# Shaping a minibinder against an Aeromonas veronii integrase

The target is a tyrosine-type recombinase/integrase from Aeromonas veronii, possibly just one domain of it.

Target sequence: MPLSDITARQAKYTGKPQKLSDEKGLFLLVNQSGKYWRLKYRYGGKEKMLALGVYPEVSLKEARTKRDDARRLLAEGVDPGLLRKQSKAANRLASENSFEVLAREWHQSQLALWSPGHATRVIESLEMDAFPDLGLVPVAELTAPMMLDALRKVEKRGGY

Starting binder: MSRYLFDIRFEVQIYAARRIAERRGVPFEVEELSPNRVRLSSRGVEVEVDRRKPEAFHLLHGFLALLNGYRFEVSEDGELRIWREEQ

This is the structural model for those sequences.
């Protein structure tokens, strides 16, 4: 039986998570923190789940549209969860707050102070030793373990 | 060679802190005390950092978190704790 908008609106957390099912794998998860749209689907013989947003910011109608878009991708042999992860990584790299973006800005700001050879060595060091692990990370989310792990990889290569 | 990355990351982290502070309208000051030591100041918090010591990573991480509205504390043995105020 399809979920109604009234049922979604009136649903309340009862002390344990509950699922209010719609159709074609869509359900509303009701827990202590809120109401969350989820799509349960299968890909490559494995059951997977895709988050489609938060009720009421994402309405039932919008959730059904998102479900139908994801199911269209499934019909084409594409994993909608993997596609979202790839798009998210690309968006983080484009963010003006990512480590790579800010490191390249910093490098550019230093060019007037450096010889061309030094400038090249600096950016090449960042590209080889830092960006693979840290480049997509927003700088405000950089942790000491992340930085130390990156430096340990350089140390293991004997460059330390 | 790898010493370049160690020194470079410190400079990048300081640059990033300035950009974050600028965007958020929060004061942030860096004072060079010696070739390897700086004093970082913002919103009533002041720390001295030696770029060569392991705790520098924790102090910079804490300061970046502070600029973004988090709280931080460094314990007597140098361990960093960061937490968010309840919303």
């Amino acid at each position: 039986m399809p979920l109604s908008d009234i049922t979604a609106r009136q649903a309340k957390y009862t002390g344990k998570p509950q699922k209010l099912s719609d159709e074609k794998g869509l359900f509303l998860l009701v827990n202590q923190s809120g109401k969350y749209w989820r799509l349960k689907y299968r890909y490559g013989g494995k059951e997977k789940m895709l988050a489609l947003g938060v009720y009421p910011e994402v309405s039932l109608k919008e959730a059904r549209t998102k479900r139908d878009d994801a199911r269209r991708l499934l019909a084409e042999g594409v994993d909608p969860g993997l596609l979202r992860k790839q798009s998210k990584a690309a968006n983080r790299l484009a963010s003006e707050n990512s480590f790579e973006v800010l490191a390249r800005e910093w490098h550019q700001s230093q060019l007037a102070l450096w010889s061309p050879g030094h400038a090249t060595r600096v950016i090449e060091s960042l590209e080889m030793d830092a960006f693979p692990d840290l480049g997509l990370v927003p700088v405000a989310e950089l942790t000491a373990p992340m930085m130390l792990d990156a430096l340990r990889k350089v140390e293991k290569r004997g460059g330390y | 060679m790898s010493r370049y990355l160690f020194d470079i990351r410190f400079e990048v982290q300081i640059y990033a802190a300035r950009r974050i502070a600028e965007r958020r309208g929060v004061p942030f000051e860096v004072e060079e005390l010696s070739p390897n030591r700086v004093r970082l100041s913002s919103r009533g918090v002041e720390v001295e950092v030696d770029r060569r010591k392991p705790e520098a990573f924790h102090l910079l991480h804490g300061f970046l978190a502070l600029l973004n509205g988090y709280r931080f504390e460094v314990s007597e043995d140098g361990e960093l704790r960061i937490w968010r105020e309840e919303q």

All structures and effects here are computed predictions, and none has been measured in a laboratory.

## The two binding helices

Problem: F57, on the binder's second helix, rests against target A144, M147, L148 and L151. What does F57Y do?

Solution: The mutant is a poorer predicted binder than the starting design, which remains the incumbent, the best design so far. No reliable pose emerges. Tyrosine adds only a hydroxyl, but this nonpolar patch may offer it neither room nor a hydrogen-bond partner.

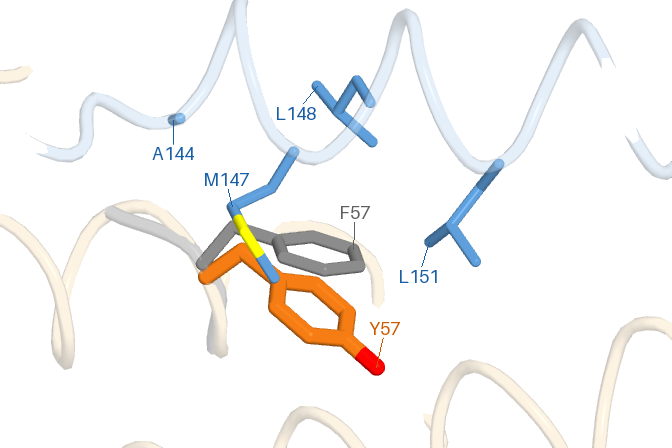
F57Y, overlaid on the earlier pose, is shown by target A144, M147, L148 and L151, with the old side chain gray, the new one orange and target residues blue. Only one of the repeated predictions is pictured each time, with dashes for its possible hydrogen bonds; the text goes by what most predictions agree on, which may be fewer bonds.

Problem: I8, on the binder's first helix, lies against target W106, V122 and L126. How does I8R fare?

Solution: Predicted affinity falls, and the mutant cannot be placed with confidence. Burying a charge among three hydrophobic side chains is probably costly.

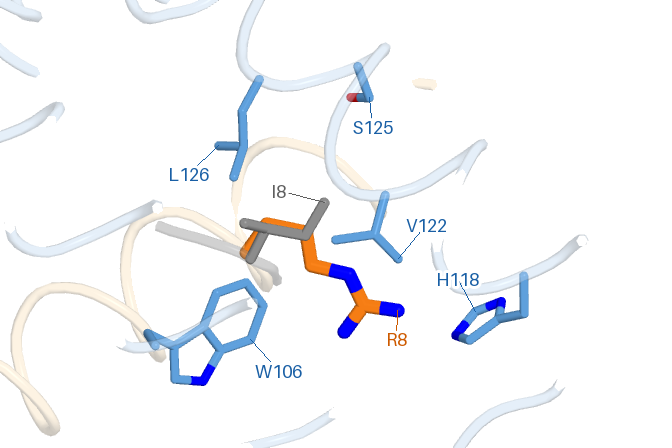
I8R is shown with target W106, V122 and L126.

Problem: Binder Y4 touches target H118 and hydrogen-bonds to R121, A16 touches V139, and R19 lies on L102 while forming a salt bridge with E105. What follows from Y4F+A16F+R19M?

Solution: The combination is predicted to be strongly deleterious, and its pose is uncertain. It removes a hydroxyl and a charge and puts a ring in place of a methyl group. Any of these could be responsible.

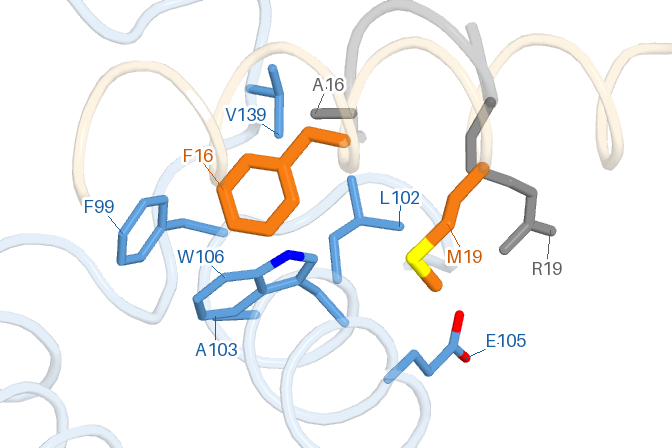
A16F and R19M are shown with target L102, E105, W106 and V139.

Problem: Binder E11 leans on target W106. What is the effect of E11M?

Solution: This is a poorer predicted binder, with no dependable pose. Methionine ought to sit comfortably beside tryptophan, so the known contact does not explain the result.

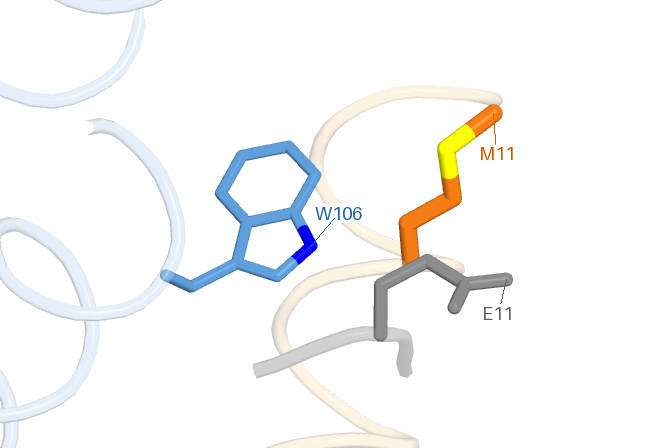
E11M is shown beside target W106.

Problem: Binder Y15 covers target L102, E105 and W106 and hydrogen-bonds to E105. What happens with Y15V?

Solution: Predicted affinity drops, leaving the binding geometry unresolved. Valine probably cannot span the surface the ring covers, lacks the hydroxyl, and is less suited to a helix.

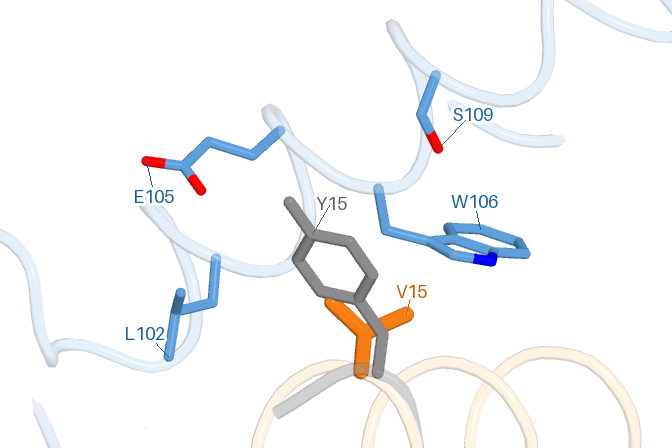
Y15V is overlaid on the earlier pose by target L102, E105, W106 and S109.

Problem: Binder A16 meets target V139 with its single methyl group. How does A16I alone compare?

Solution: The mutant is a much poorer predicted binder and has no trustworthy pose. The helix likely passes too close to the target here for a larger side chain, which could also account for the loss in the mutant containing A16F.

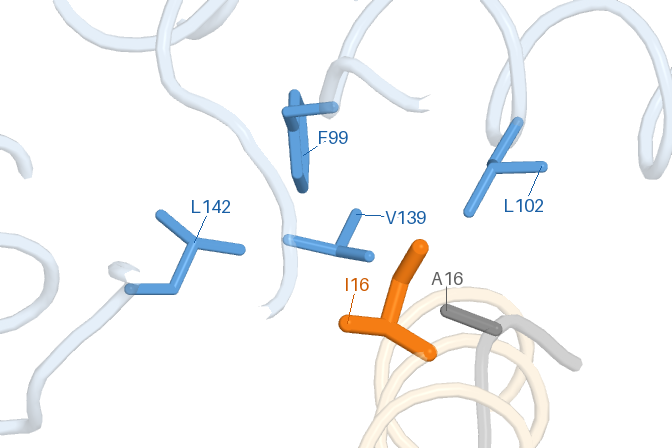
A16I is shown with target F99, L102, V139 and L142.

## The second helix and the target's 139–151 stretch

Problem: Binder F57 still sits on target A144, M147, L148 and L151. What does F57L bring?

Solution: The mutation is predicted to be deleterious, again without a clear pose. Leucine is nonpolar but smaller and not flat. Taken with F57Y, this suggests that the site selects for phenylalanine's particular shape.

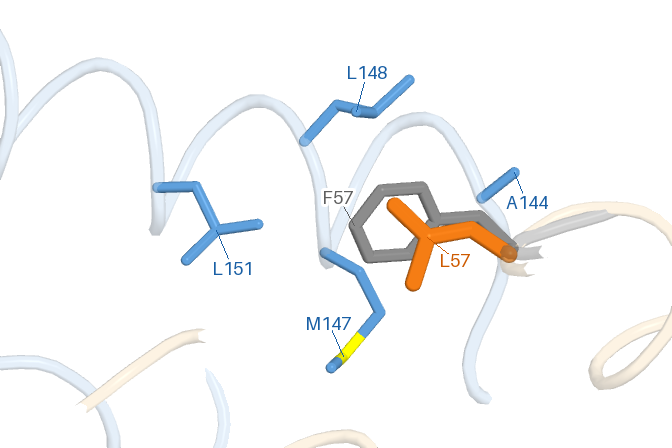
F57L is overlaid on the earlier pose by target A144, M147, L148 and L151.

Problem: Binder H61 touches target T143 and hydrogen-bonds to the backbone of L142. What comes of H61Q?

Solution: Predicted affinity rises, and the mutant becomes the incumbent. Q61 contacts target A140 and hydrogen-bonds to its backbone. The pose shifts: binder V12 reaches target L102 and F57 reaches L142 and T143, while Y4 leaves H118, A16 leaves V139 and R23 loses its bond to N97. The benefit may come from this reseating as much as from the new bond.

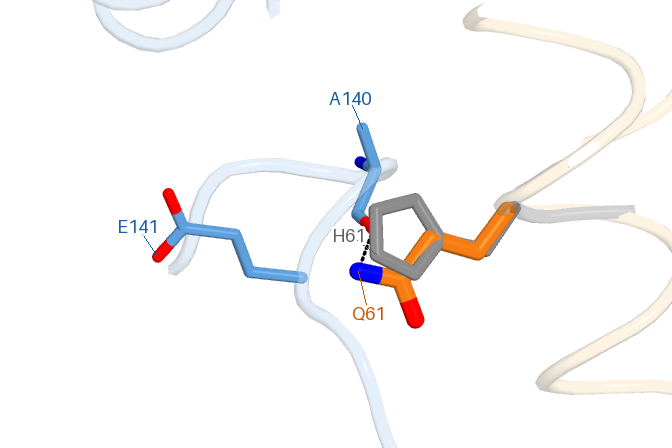
H61Q is shown by target A140 and E141, with the old binder overlaid on the new pose.

Problem: N68, further along the binder's second helix, touches target L93. What does N68E change?

Solution: It is predicted to be neutral, so the incumbent stays. E68 makes no lasting target contact, and binder A16 loses a contact with target L102. The interaction with L93 appears to contribute little.

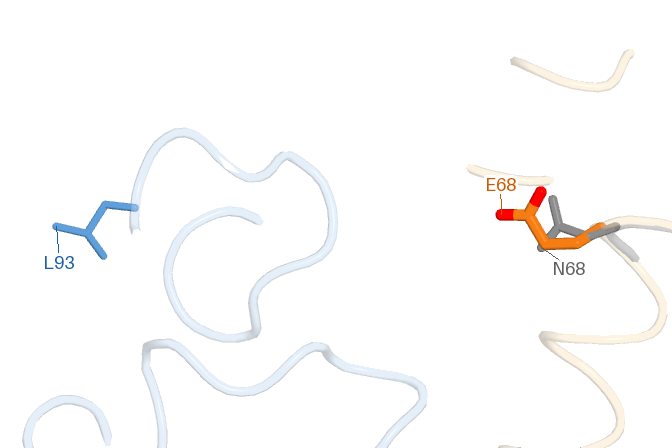
N68E is shown near target L93.

Problem: In the incumbent's shifted pose, binder F57 lies on target L142, T143, A144 and M147. How does F57L fare in this setting?

Solution: Predicted affinity falls steeply, and no pose can be trusted. Although its neighbors have partly changed, the ring still seems to fill space that leucine cannot.

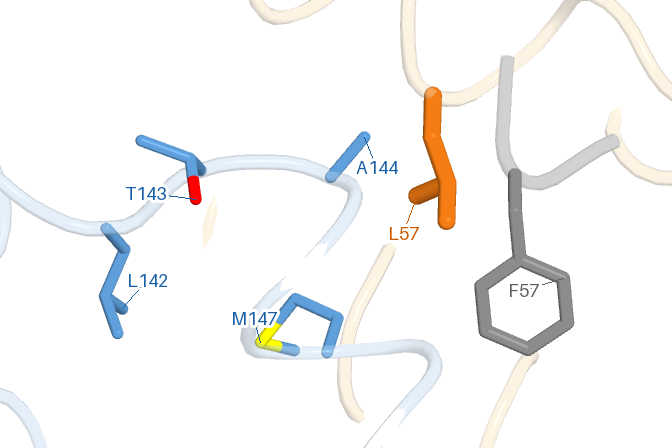
F57L is shown with target L142, T143, A144 and M147.

Problem: L64, on the binder's second helix, touches target A140. What is the result of L64F?

Solution: The mutant is a better predicted binder and takes over as incumbent, carrying Q61 with it. F64 keeps target A140 and extends to V139. The broader ring probably buries more of this nonpolar surface.

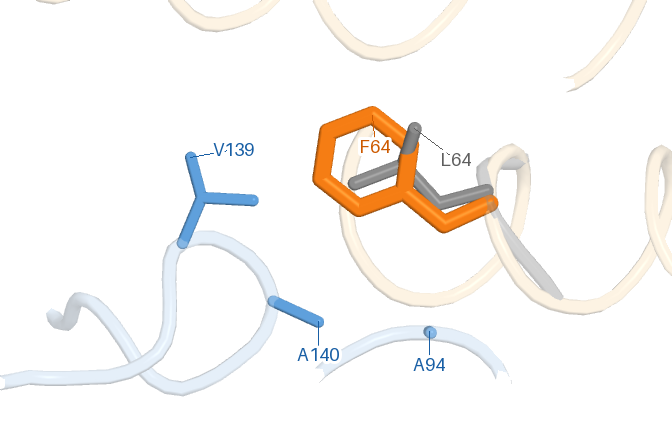
L64F is shown by target A94, V139 and A140, with the old binder overlaid on the new pose.

## The hydrophobic center and its edges

Problem: Binder Y4 touches target S125, L5 meets A130, M147 and L151, and the loop residue Y70 lies along Q86, A89, A90 and L93. What does Y4T+L5W+Y70V do?

Solution: Together they are predicted to be highly deleterious. T4 only grazes target S125, and V70 has no stable contact. W5 keeps the old partners, adds L126, D129, L134 and A150, and makes a backbone hydrogen bond to S125. The pose moves, and binder V12 loses target L102 while F57 loses L142 and T143. Tryptophan may displace the binder, or the two tyrosines may be missed. Either way, more contacts at one position do not guarantee a better interface.

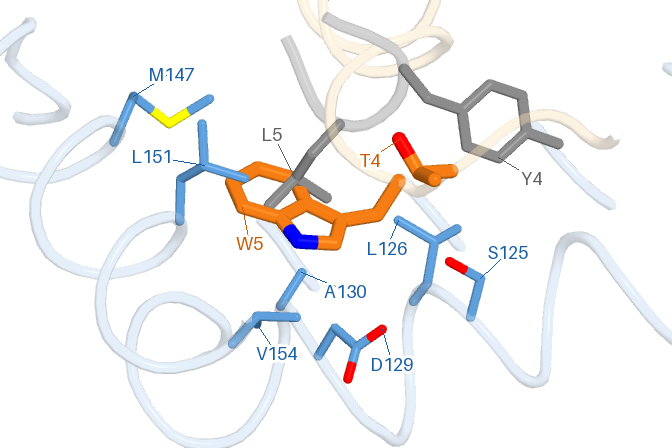
L5W and Y4T are shown with target S125, L126, D129, M147 and L151.

Problem: Binder R9 lies against target F99 and M147, Q13 just brushes V139 and L142, and Q61 hydrogen-bonds to the backbone of A140. What follows from R9L+Q13M+Q61Y?

Solution: Predicted affinity rises sharply, and all three mutations join F64 in the new incumbent. L9 contacts target F99, M147 and L151, M13 settles among F99, V139, L142 and M147, and Y61 lies across E141, L142 and T143. The pose adjusts, bringing binder I20 to target N97 and drawing F6 away from M147 and L148. Replacing charged and polar groups with nonpolar ones plausibly suits this hydrophobic center, but the credit cannot be divided among the three.

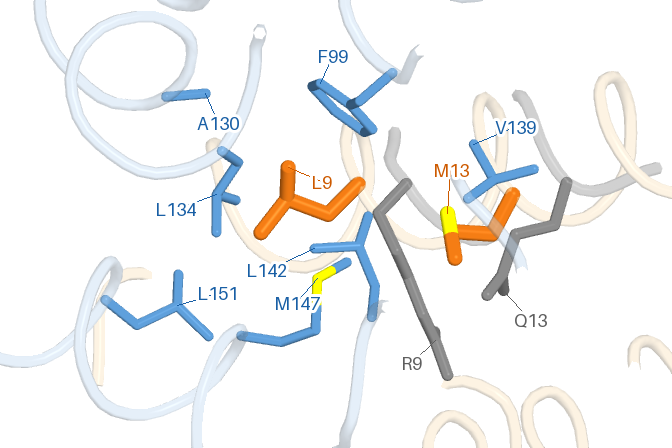
R9L and Q13M are shown with target F99, V139, L142, M147 and L151.

Problem: Binder S2, in the N-terminal loop, skims target L151, V154 and E155. I20 on the first helix touches N97, and S42 on a strand has no consistent target contact. How does S2N+I20F+S42L compare?

Solution: It is a poorer predicted binder. N2 makes a backbone hydrogen bond to target E155, F20 touches N97 and V139, and L42 stays clear of the target. Binder H58 gains contact with target A144, but R23 loses a salt bridge to E105, which may outweigh the additions.

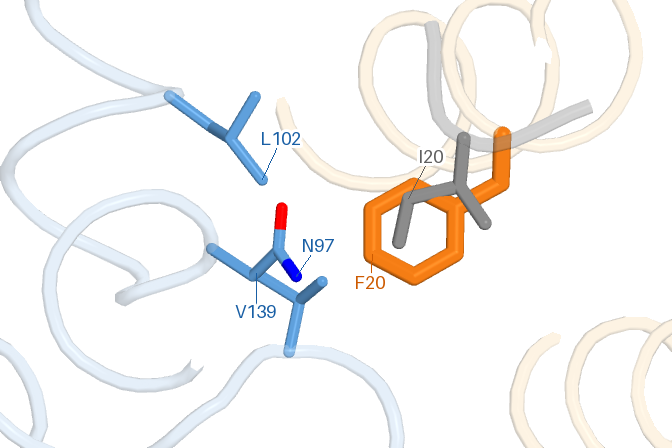
I20F is shown with target N97, L102 and V139.

Problem: Binder S2 and I20 again start beside target E155 and N97, while L66 on the second helix has no regular target partner. What about S2N+I20F+L66V?

Solution: Predicted affinity declines. N2 forms the same backbone bond, F20 now rests on target A140, and V66 remains out of steady contact. The two shared mutations come under suspicion, although neither is tested alone and the contacts show no clear cause.

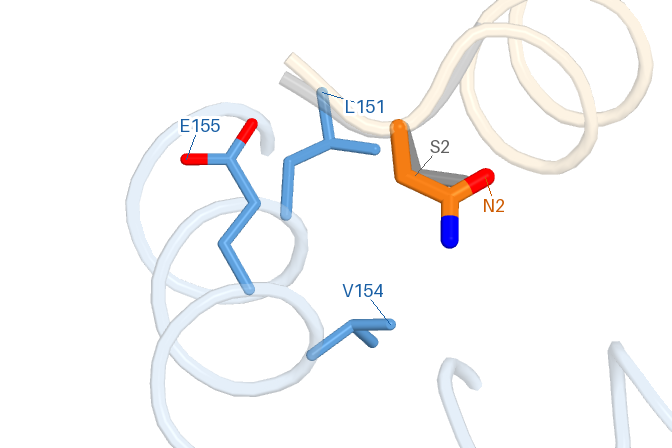
S2N is shown with target L151, V154 and E155.

## Rings and close approaches along both helices

Problem: Binder Y61 stretches over target E141, L142 and T143. What is the effect of Y61D?

Solution: The mutation is predicted to be deleterious. D61 contacts target T143 and A144 and hydrogen-bonds to the A144 backbone. Binder M1 and H58 gain contacts, while R23 loses its bond to the backbone of target E96. Aspartate covers less of the surface and brings a negative charge near target E141, and the new bond apparently does not compensate.

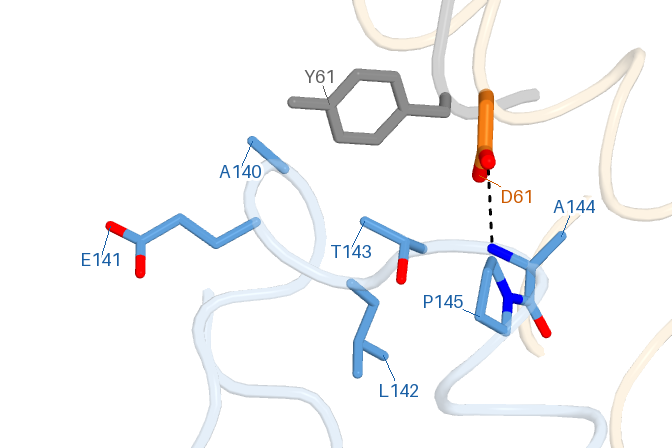
Y61D is shown with target E141, L142, T143 and A144.

Problem: Binder V12 nestles among target F99, A103 and W106, Y15 lies on W106 and hydrogen-bonds to E105, and F57 touches A144 and M147. What happens with V12P+Y15F+F57P?

Solution: The mutant is a far poorer predicted binder. P12 keeps the same neighbors, F15 keeps its packing without the hydrogen bond, and P57 loses steady contact. Binder I8 also leaves target W106, and F6 and L9 leave L151. Proline lacks the backbone NH that helps hold a helix together, so distortion is plausible, as is a cost from the missing ring or hydroxyl.

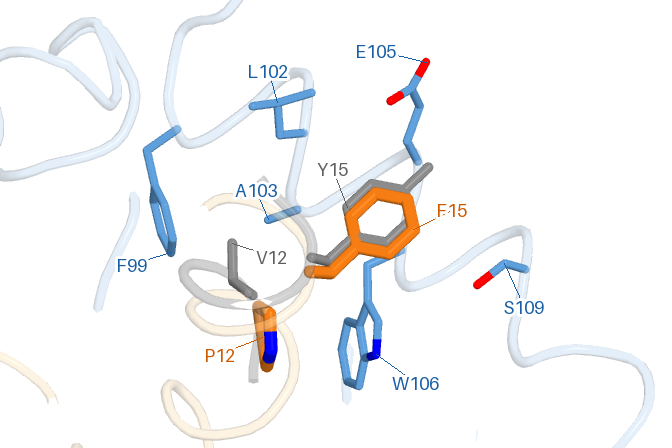
Y15F and V12P are shown with target F99, A103, E105 and W106.

Problem: Binder Y4 lightly touches target H118, R121, V122 and S125, A16 fits against L102 and V139, and P54 on the second helix meets L148. What does Y4D+A16R+P54R produce?

Solution: Predicted affinity falls a long way. D4 has no persistent contact, R16 keeps both neighbors and hydrogen-bonds to the backbone of target V139, and R54 forms a salt bridge with E155. The pose shifts, separating binder M13 from target V139, R19 from L102 and I20 from N97. Crowding at position 16 would agree with the A16I result, though the other mutations may contribute.

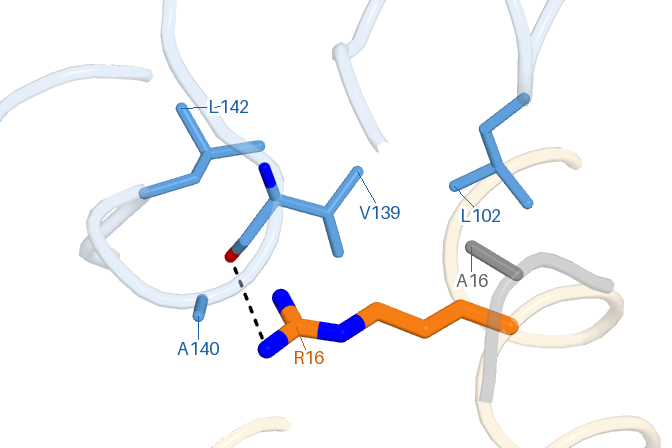
A16R is shown with target L102, V139, A140 and L142.

## What the target wants

The best design carries R9L+Q13M+H61Y+L64F relative to the start. It is a far better predicted binder, with a confidently modelled interface.

Best design: MSRYLFDILFEVMIYAARRIAERRGVPFEVEELSPNRVRLSSRGVEVEVDRRKPEAFHLLYGFFALLNGYRFEVSEDGELRIWREEQ

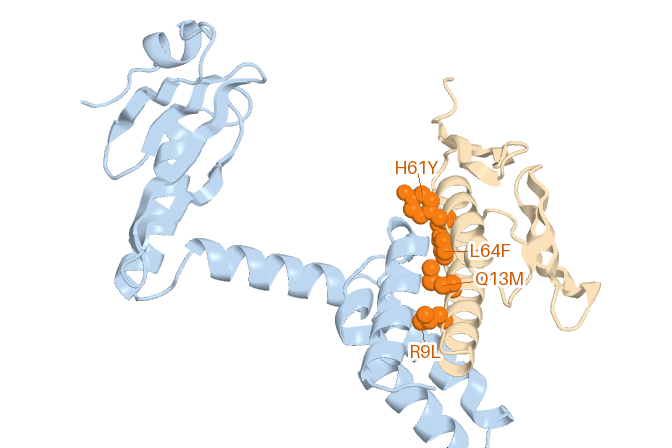
The whole complex is shown with the target pale blue, the binder pale orange and side chains that differ from the start as orange spheres.

The predictions favor a continuous nonpolar face on the binder's first helix. L5, I8, L9, V12 and M13 cover a hydrophobic target surface that includes F99, W106, V122, L126, L142, M147 and L151, although L9 and M13 are supported only as part of a combination. Binder position 16, against target L102 and V139, does best as a small alanine.

At the rim, they favor keeping binder E11 and Y15 beside target W106. Binder Y15, R19 and R23 all make polar contacts with target E105, though the two arginines are never tested singly.

On the second helix they favor aromatic rings: F57 against target A144 and M147, Y61 across E141 to T143, and F64 over V139 and A140. Binder position 68 accepts either asparagine or glutamate.

The predictions argue against a positive charge at binder position 8, bulk at 16, a small residue at 15, aspartate at 61 and any of the tested replacements for F57. Prolines within the binding helices are also suspect. A new hydrogen bond or salt bridge appears to be worth little if it comes at the expense of the surrounding packing.